Student: A tyrosine stands out among the helices at this site on a Bacillaceae nucleotidyltransferase, possibly one domain of the protein. The starting design is a 74-residue minibinder.

Target: MMKAIASHEGGLTWQQAVKKVIRNVMVEYYRAVPSLRSPFYMLKLIETYRRLLHPHLFESPIHYYTVLAKITDHLLQFFTSGAEAQRSPLLLFAQATYRHGKGRGKTNVDIDFVYEEDGTYTMRKLLLEDAPSFVYHYAQIAPAACKQTFGFYPKKIEFCSLLTGERMVETTDTFQLILVT

Starting binder: MSWEEYIKKNFKDEEEYEKHFDIEMGKILGKAFKQLKERGYLENETLEETIKFIREEKGEEAVEEFLEVFYSED

The two are predicted to dock like this:
């Protein structure tokens, strides 16, 4: 077993620490029934789990507070307003496997959220950085990984930036599979 | 610059630093909850619980900043 340099904890980035906080918050948030999912409940969960954010993992004190403030605001906006509080995910922080082809191996794909509505499936992916290359690649493989692992093909992927509050929707365009030119 | 050096340079001690950022979080929460109210997603009981929680966790000054932003006209 590879021992991290435990005295250093330098193998943990601030993004990894934030992802752990988000995972804990959202798992507990969705354990509650929809009627209990309030902005106050979300705030309580964030205050509880932000203790996992060790401040010196961040570039500066200002960086720490900026990230914490933005995550708090954007989690409230993305998950506690309107219909967002009413829906529960079909998949929550699941892992799918994408097989590249016979004998080519496989890639694990992290699935943050999948929601089902009226027989269609929407993925939501949370972002902690501006990563257009990741977004492009993820959009190409994640729906197929879902199909291969869970048996359904998501029609949309929502990329939600926790740092900017922006939401970008990509359709998977299932008609592309019949090669309409 | 280390966190200890930053705090010593800008604040009397770590407690004053944390109080300052708790007050700034009050402003951020005020804006966030104002947006939720404008969209019709904020029950009065939820607001009351939130104010009580902010007071307990962050202090009266943070509540004052929260309310100033929450009730602002912009």
């Amino acid at each position: 077993m590879m021992k991290a340099i435990a005295s250093h904890e330098g193998g943990l980035t601030w993004q990894q620490a934030v992802k752990k906080v988000i995972r804990n918050v959202m798992v507990e948030y969705y354990r509650a029934v929809p009627s209990l999912r309030s902005p106050f409940y979300m705030l309580k969960l964030i205050e509880t789990y932000r203790r996992l954010l060790h401040p010196h993992l961040f570039e500066s004190p200002i960086h720490y507070y900026t990230v914490l403030a933005k995550i708090t605001d954007h989690l409230l906006q993305f998950f506690t307003s309107g219909a967002e509080a009413q829906r529960s995910p079909l998949l929550l922080f699941a892992q799918a496997t994408y097989r590249h082809g016979k004998g080519r191996g496989k890639t694990n794909v992290d699935i943050d959220f999948v929601y089902e509505e009226d027989g269609t499936y929407t993925m939501r992916k949370l972002l902690l950085e501006d990563a257009p290359s990741f977004v492009y690649h993820y959009a190409q493989i994640a729906p197929a990984a879902c199909k291969q692992t869970f048996g359904f093909y998501p029609k949309k992927i929502e990329f939600c930036s926790l740092l900017t509050g922006e939401r970008m929707v990509e359709t998977t365009d299932t008609f592309q599979l019949i090669l309409v030119t | 610059m280390s966190w200890e050096e930053y705090i010593k340079k800008n604040f009397k001690d770590e407690e004053e630093y944390e109080k300052h950022f708790d007050i700034e979080m009050g402003k951020i929460l005020g804006k966030a909850f104002k947006q939720l109210k404008e969209r019709g997603y904020l029950e009065n009981e939820t607001l009351e619980e939130t104010i009580k929680f902010i007071r307990e966790e962050k202090g009266e000054e943070a509540v004052e900043e929260f309310l100033e932003v929450f009730y602002s006209e912009d």

How does the binder meet that tyrosine?

Tutor: Binder helix 2 lies across it, target Tyr65, and continues toward target Leu76. Helix 1 sits near target Pro55 and Pro61, and helix 3 covers target Phe40. None of these binders has been made or tested, so structures and outcomes alike are computed. Each round mutates the template, the best binder so far.

Student: Does changing Trp3 to Val and Phe33 to Thr hurt binding?

Tutor: Yes, predicted binding falls sharply, and the template stays. Trp3 in helix 1 originally touches target Pro55, His56, Ser60, Pro61 and Tyr64, while Phe33 in helix 2 meets target Pro39 and Leu76. The mutant cannot be placed reliably. Losing two large rings plausibly removes too much nonpolar surface, but their shares cannot be separated.

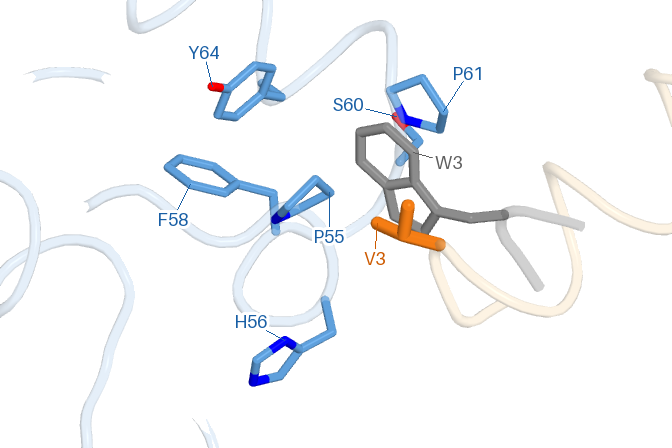
Trp3 to Val, with the old side chain gray, the new one orange, and target residues including Pro55, His56, Pro61 and Tyr64 blue. Only one of the repeated predictions is pictured each time, with dashes for its possible hydrogen bonds; a bond that most other predictions lack is treated as absent in the text.

Student: What is the expected outcome of Asn10 to Tyr?

Tutor: Probably improved binding, and this becomes the template. Neither side chain at this helix 1 position contacts the target steadily, so the benefit may be indirect. Binder Tyr17 gains a hydrogen bond to target Pro61's backbone, and binder Phe21 and Glu24 reach target Leu68 and Tyr65, respectively.

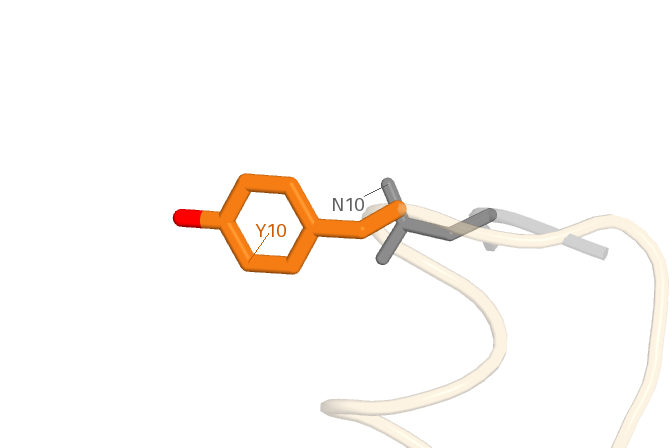
Asn10 to Tyr, with no target residue near enough to show.

Student: Is Tyr17 to Leu with Leu36 to Ser favourable?

Tutor: No, it is predicted to be very unfavourable, and both helix 2 mutations are dropped. Leu17 touches target Pro61 and Tyr65 but lacks the hydroxyl for that backbone hydrogen bond. Ser36 still meets target Pro39, with less nonpolar surface to offer. Binder Ala32 also loses its backbone hydrogen bond to target Gln77. Either mutation could be responsible.

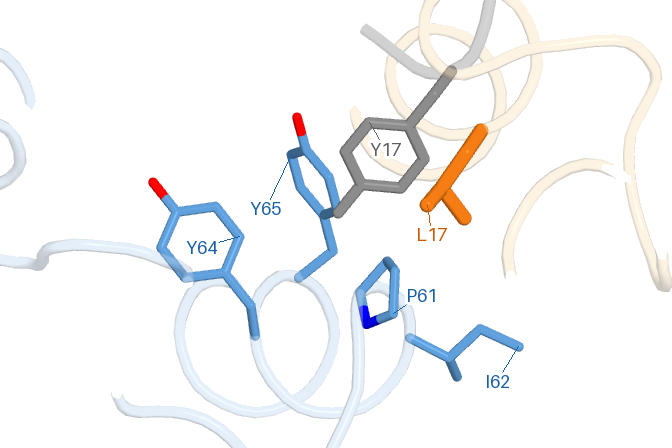
Tyr17 to Leu beside target Pro61, Ile62, Tyr64 and Tyr65.

Student: Should Thr46 to Gln be avoided?

Tutor: Not necessarily; it is modelled as neutral, so the template stands. Thr46 in helix 3 rests against target Pro39 and Phe40. The longer glutamine only grazes those two and Ser38, suggesting that snug packing here matters little.

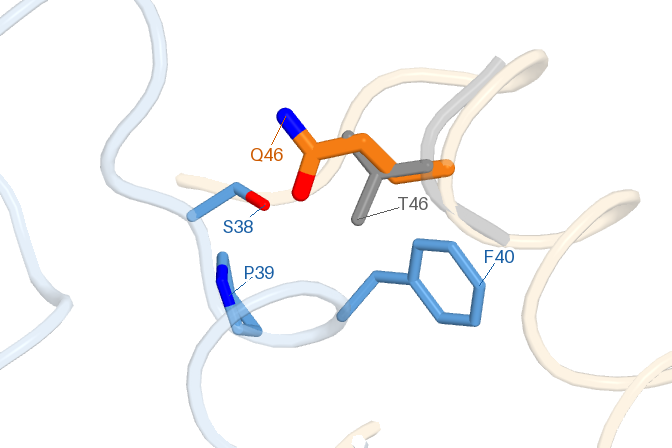
Thr46 to Gln beside target Ser38, Pro39 and Phe40.

Student: Does Trp3 to Tyr hurt binding?

Tutor: Yes, predicted binding weakens, so Trp3 stays. The smaller ring keeps target Pro55 and His56 but no longer reaches Ser60, Pro61 or Tyr64. Binder Tyr17 also trades target Pro61, including the hydrogen bond, for Pro55. That rearrangement may explain the cost in this template better than ring size alone.

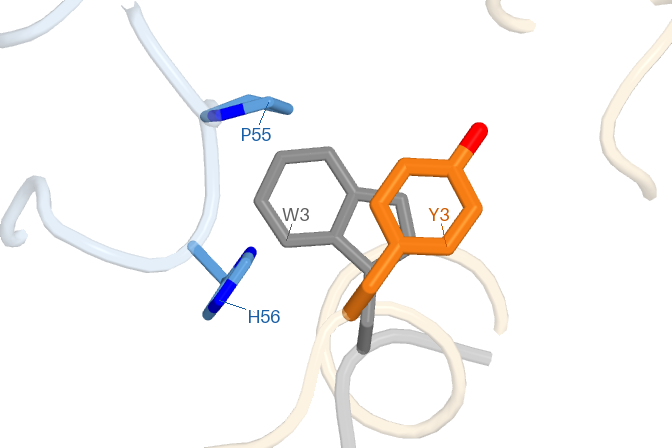
Trp3 to Tyr near target Pro55 and His56, with the old binder overlaid on the new pose.

Student: What should I expect from Phe11 to Tyr with Leu29 to Tyr?

Tutor: Improved binding is predicted, and both enter the template. In helix 2, Leu29 touches only target Leu43. Tyr29 keeps that contact, adds target Thr72 and hydrogen-bonds to target Glu47, so its ring and hydroxyl seem suited to a nonpolar patch with a charged edge. Tyr11, in a loop, merely brushes target Pro61 and Tyr65. The contacts point toward Tyr29, although this round does not isolate it.

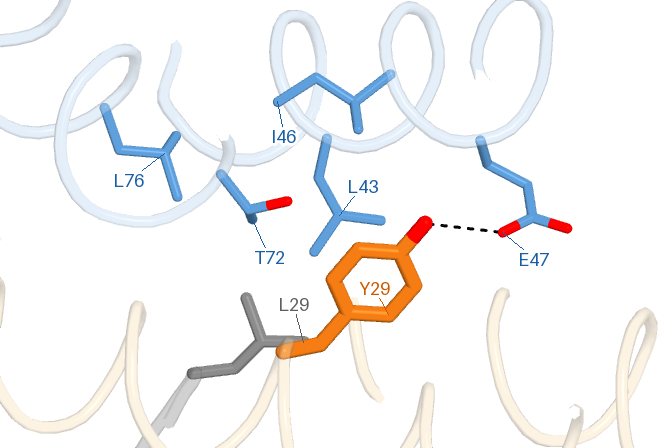
Leu29 to Tyr among target Leu43, Ile46, Glu47, Thr72 and Leu76.

Student: Is Met25 to Phe with Tyr29 to Leu a favourable change?

Tutor: No, computed binding is far worse, and neither is kept. Met25 in helix 2 touches target Leu68, and phenylalanine adds Ala69 and Thr72. Leu29, however, gives up target Thr72 and the hydrogen bond to Glu47. That loss may be the cost, or a rigid ring may fit position 25 less well than flexible methionine.

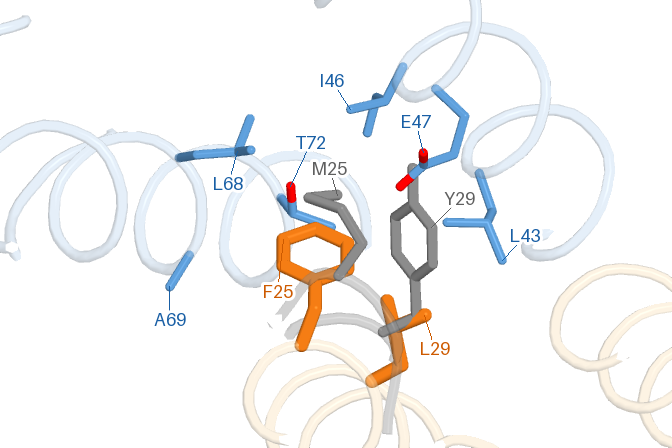
Met25 to Phe and Tyr29 to Leu near target Leu43, Glu47, Leu68 and Thr72.

Student: Should Phe21 to Asp with Phe53 to Tyr be avoided?

Tutor: No, the pair boosts predicted binding and joins the template. Phe21 in helix 2 lies against target Arg50, Tyr64 and Tyr65. Aspartate instead forms a salt bridge with that arginine and a hydrogen bond to Tyr65. In helix 3, Tyr53 keeps phenylalanine's contacts with target Phe40, Leu43, Lys44 and Glu47. The new polar pairing is a plausible cause, but the mutations arrive together.

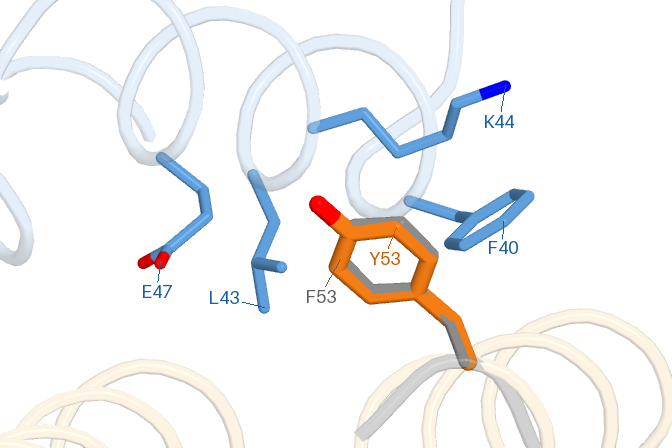
Phe53 to Tyr against target Phe40, Leu43, Lys44 and Glu47.

Student: Does Glu24 to His hurt?

Tutor: No, predicted binding is essentially unchanged, and Glu24 stays. Both side chains lean on target Tyr65 from helix 2, so the negative charge appears unnecessary.

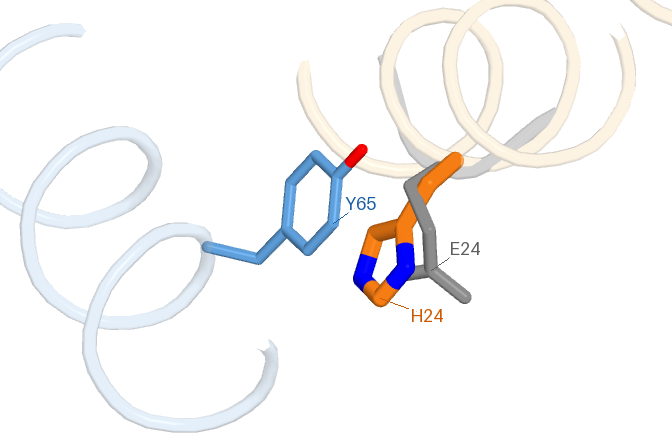
Glu24 to His beside target Tyr65.

Student: What is the expected outcome of Trp3 to Asn with Tyr41 to Val?

Tutor: Probably unchanged binding, leaving the template as it is. Asn3 only skims target Pro55 and His56, and loop residue 41 loses its contact with target Ser81. Trp3 already touches fewer residues than at the start, which may be why this template tolerates its loss.

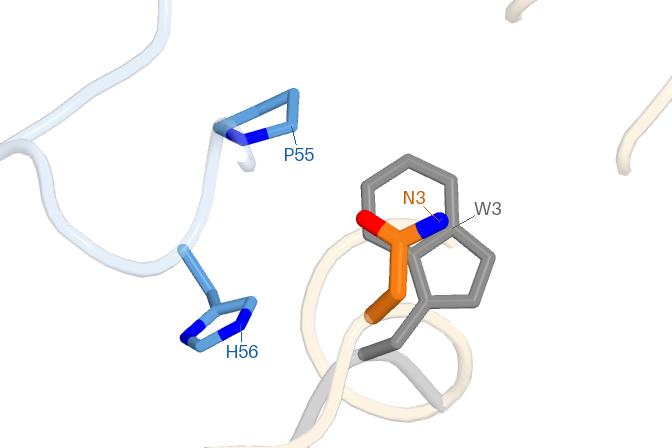
Trp3 to Asn beside target Pro55 and His56.

Student: Is Thr46 to Gln favourable on this template?

Tutor: It is again predicted to be neutral and is not kept. Glutamine retains threonine's contact with target Pro39 and now hydrogen-bonds to target Ser38 and the Phe40 backbone. Such bonds may do little more than replace bonds to water.

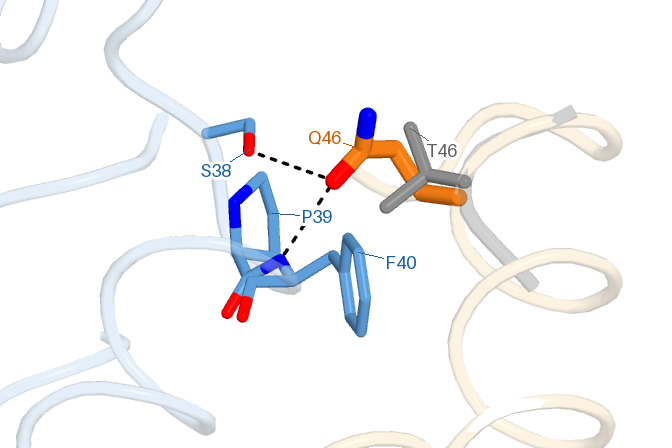
Thr46 to Gln near target Ser38, Pro39 and Phe40.

Student: Should Ile28 to Val be avoided?

Tutor: Not necessarily; modelled binding is about the same, and Ile28 remains. From helix 2, isoleucine spans target Tyr65, Leu68, Ala69 and Thr72, while the shorter valine reaches only the last two. A new salt bridge between binder Arg39 and target Asp73 may compensate.

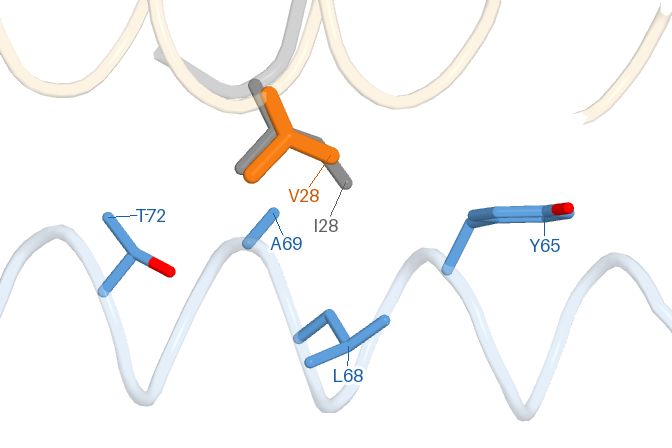
Ile28 to Val facing target Tyr65, Leu68, Ala69 and Thr72.

Student: Does Tyr10 to Leu with Arg39 to His hurt binding?

Tutor: Yes, predicted binding drops, and both are discarded. In this template Tyr10 lies against target Ser60 and Pro61, and Arg39 in helix 2 reaches target Gln77. Neither shorter replacement holds a steady contact, so lost reach at either end of the site could explain it.

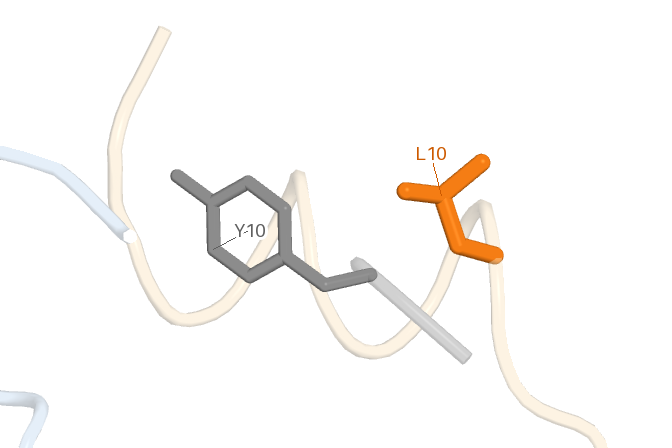
Tyr10 to Leu, with the old binder overlaid on the new pose and no target residue near enough to show.

Student: What should I expect from Glu24 to Trp with Tyr41 to His?

Tutor: Binding is expected to stay about level, and the template is unchanged. Position 24 still meets target Tyr65, and position 41 still meets target Ser81. Tryptophan's extra surface finds no new partner.

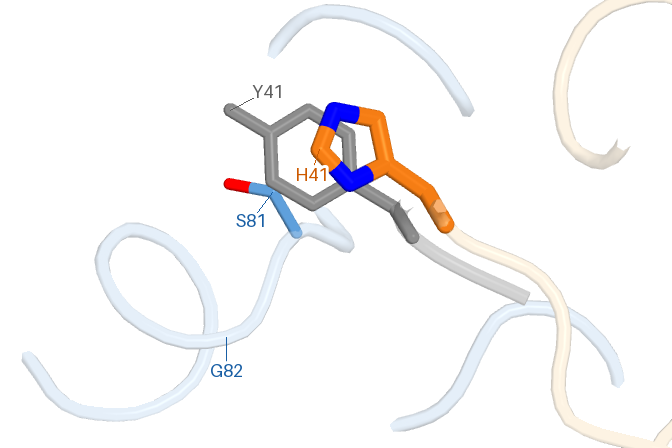
Tyr41 to His beside target Ser81 and Gly82.

Student: Is Met25 to Trp with Ala32 to Tyr favourable?

Tutor: No, the prediction is strongly unfavourable, and neither carries forward. Met25 touches target Arg50, Tyr65 and Leu68; tryptophan exchanges Tyr65 for Ile46 and Glu47. Position 32 swaps target Thr72 for Pro39, Leu43 and Leu76. Meanwhile binder Ile28, Tyr29 and Phe33 lose target Tyr65, Thr72 and Pro39, respectively. The added bulk seems to push helix 2 out of its seat.

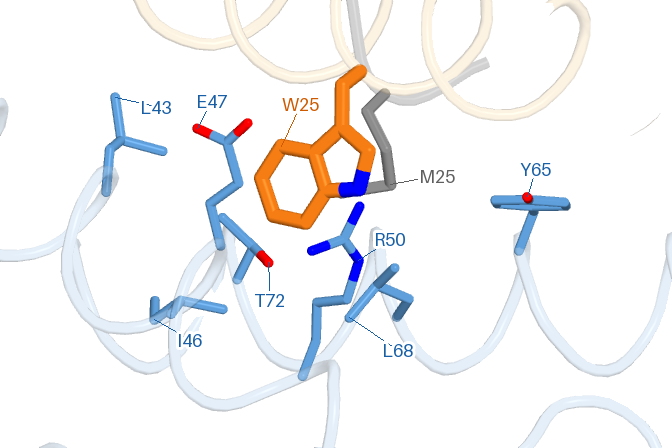
Met25 to Trp among target Ile46, Glu47, Arg50, Tyr65 and Leu68.

Student: Should Asp21 to Phe with Ala32 to Ile be avoided?

Tutor: Yes, predicted binding drops steeply, so the template holds. Phe21 contacts target Arg50, Tyr64, Tyr65 and Leu68 but cannot make aspartate's salt bridge or hydrogen bond. Ile32 adds target Asp73 to Thr72, while binder Ile28 loses target Leu68 and Thr72. Lost polar pairing, crowding at position 32, or both may be responsible.

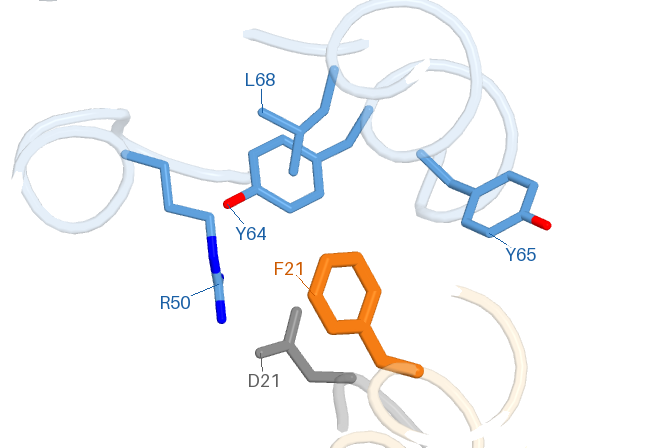
Asp21 to Phe near target Arg50, Tyr64, Tyr65 and Leu68.

Student: Which design comes out best?

Tutor: The one carrying Asn10 to Tyr, Phe11 to Tyr, Phe21 to Asp, Leu29 to Tyr and Phe53 to Tyr. It is predicted to bind far better than the start, with a confidently modelled interface.

Final binder: MSWEEYIKKYYKDEEEYEKHDDIEMGKIYGKAFKQLKERGYLENETLEETIKYIREEKGEEAVEEFLEVFYSED

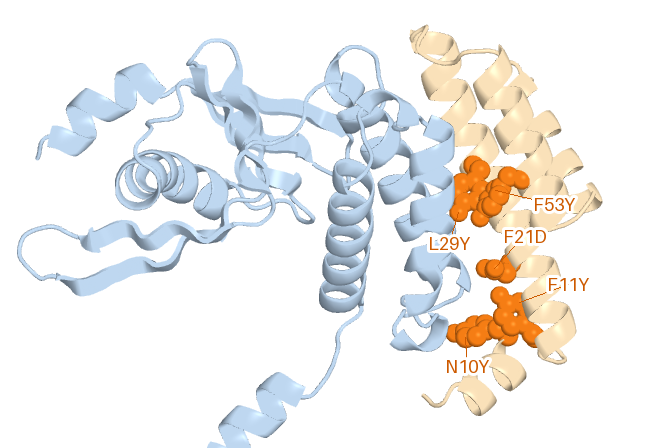
The final complex, with the target pale blue, the binder pale orange and side chains that differ from the start as orange spheres.

Student: So what does this target want from a binder?

Tutor: The predictions favour a central helix that combines nonpolar packing with matched polar groups: Asp21 for target Arg50 and Tyr65, and Tyr29 for target Leu43, Glu47 and Thr72. Around these, they favour flexible Met25, aliphatic Ile or Val at 28, small Ala32, and hydrophobic Phe33 and Leu36 over target Pro39 and Leu76. On the flanks, binder Tyr10 and Tyr17 cover target Pro61 and Pro55, and an aromatic at 53 covers target Phe40.

Binder positions 24, 41 and 46 appear tolerant, while position 3 depends on the template. The predictions argue against bulk at 25 and 32, removing the polar groups at 21 and 29, and shrinking 17, 33 or 36, though that evidence comes from paired mutations.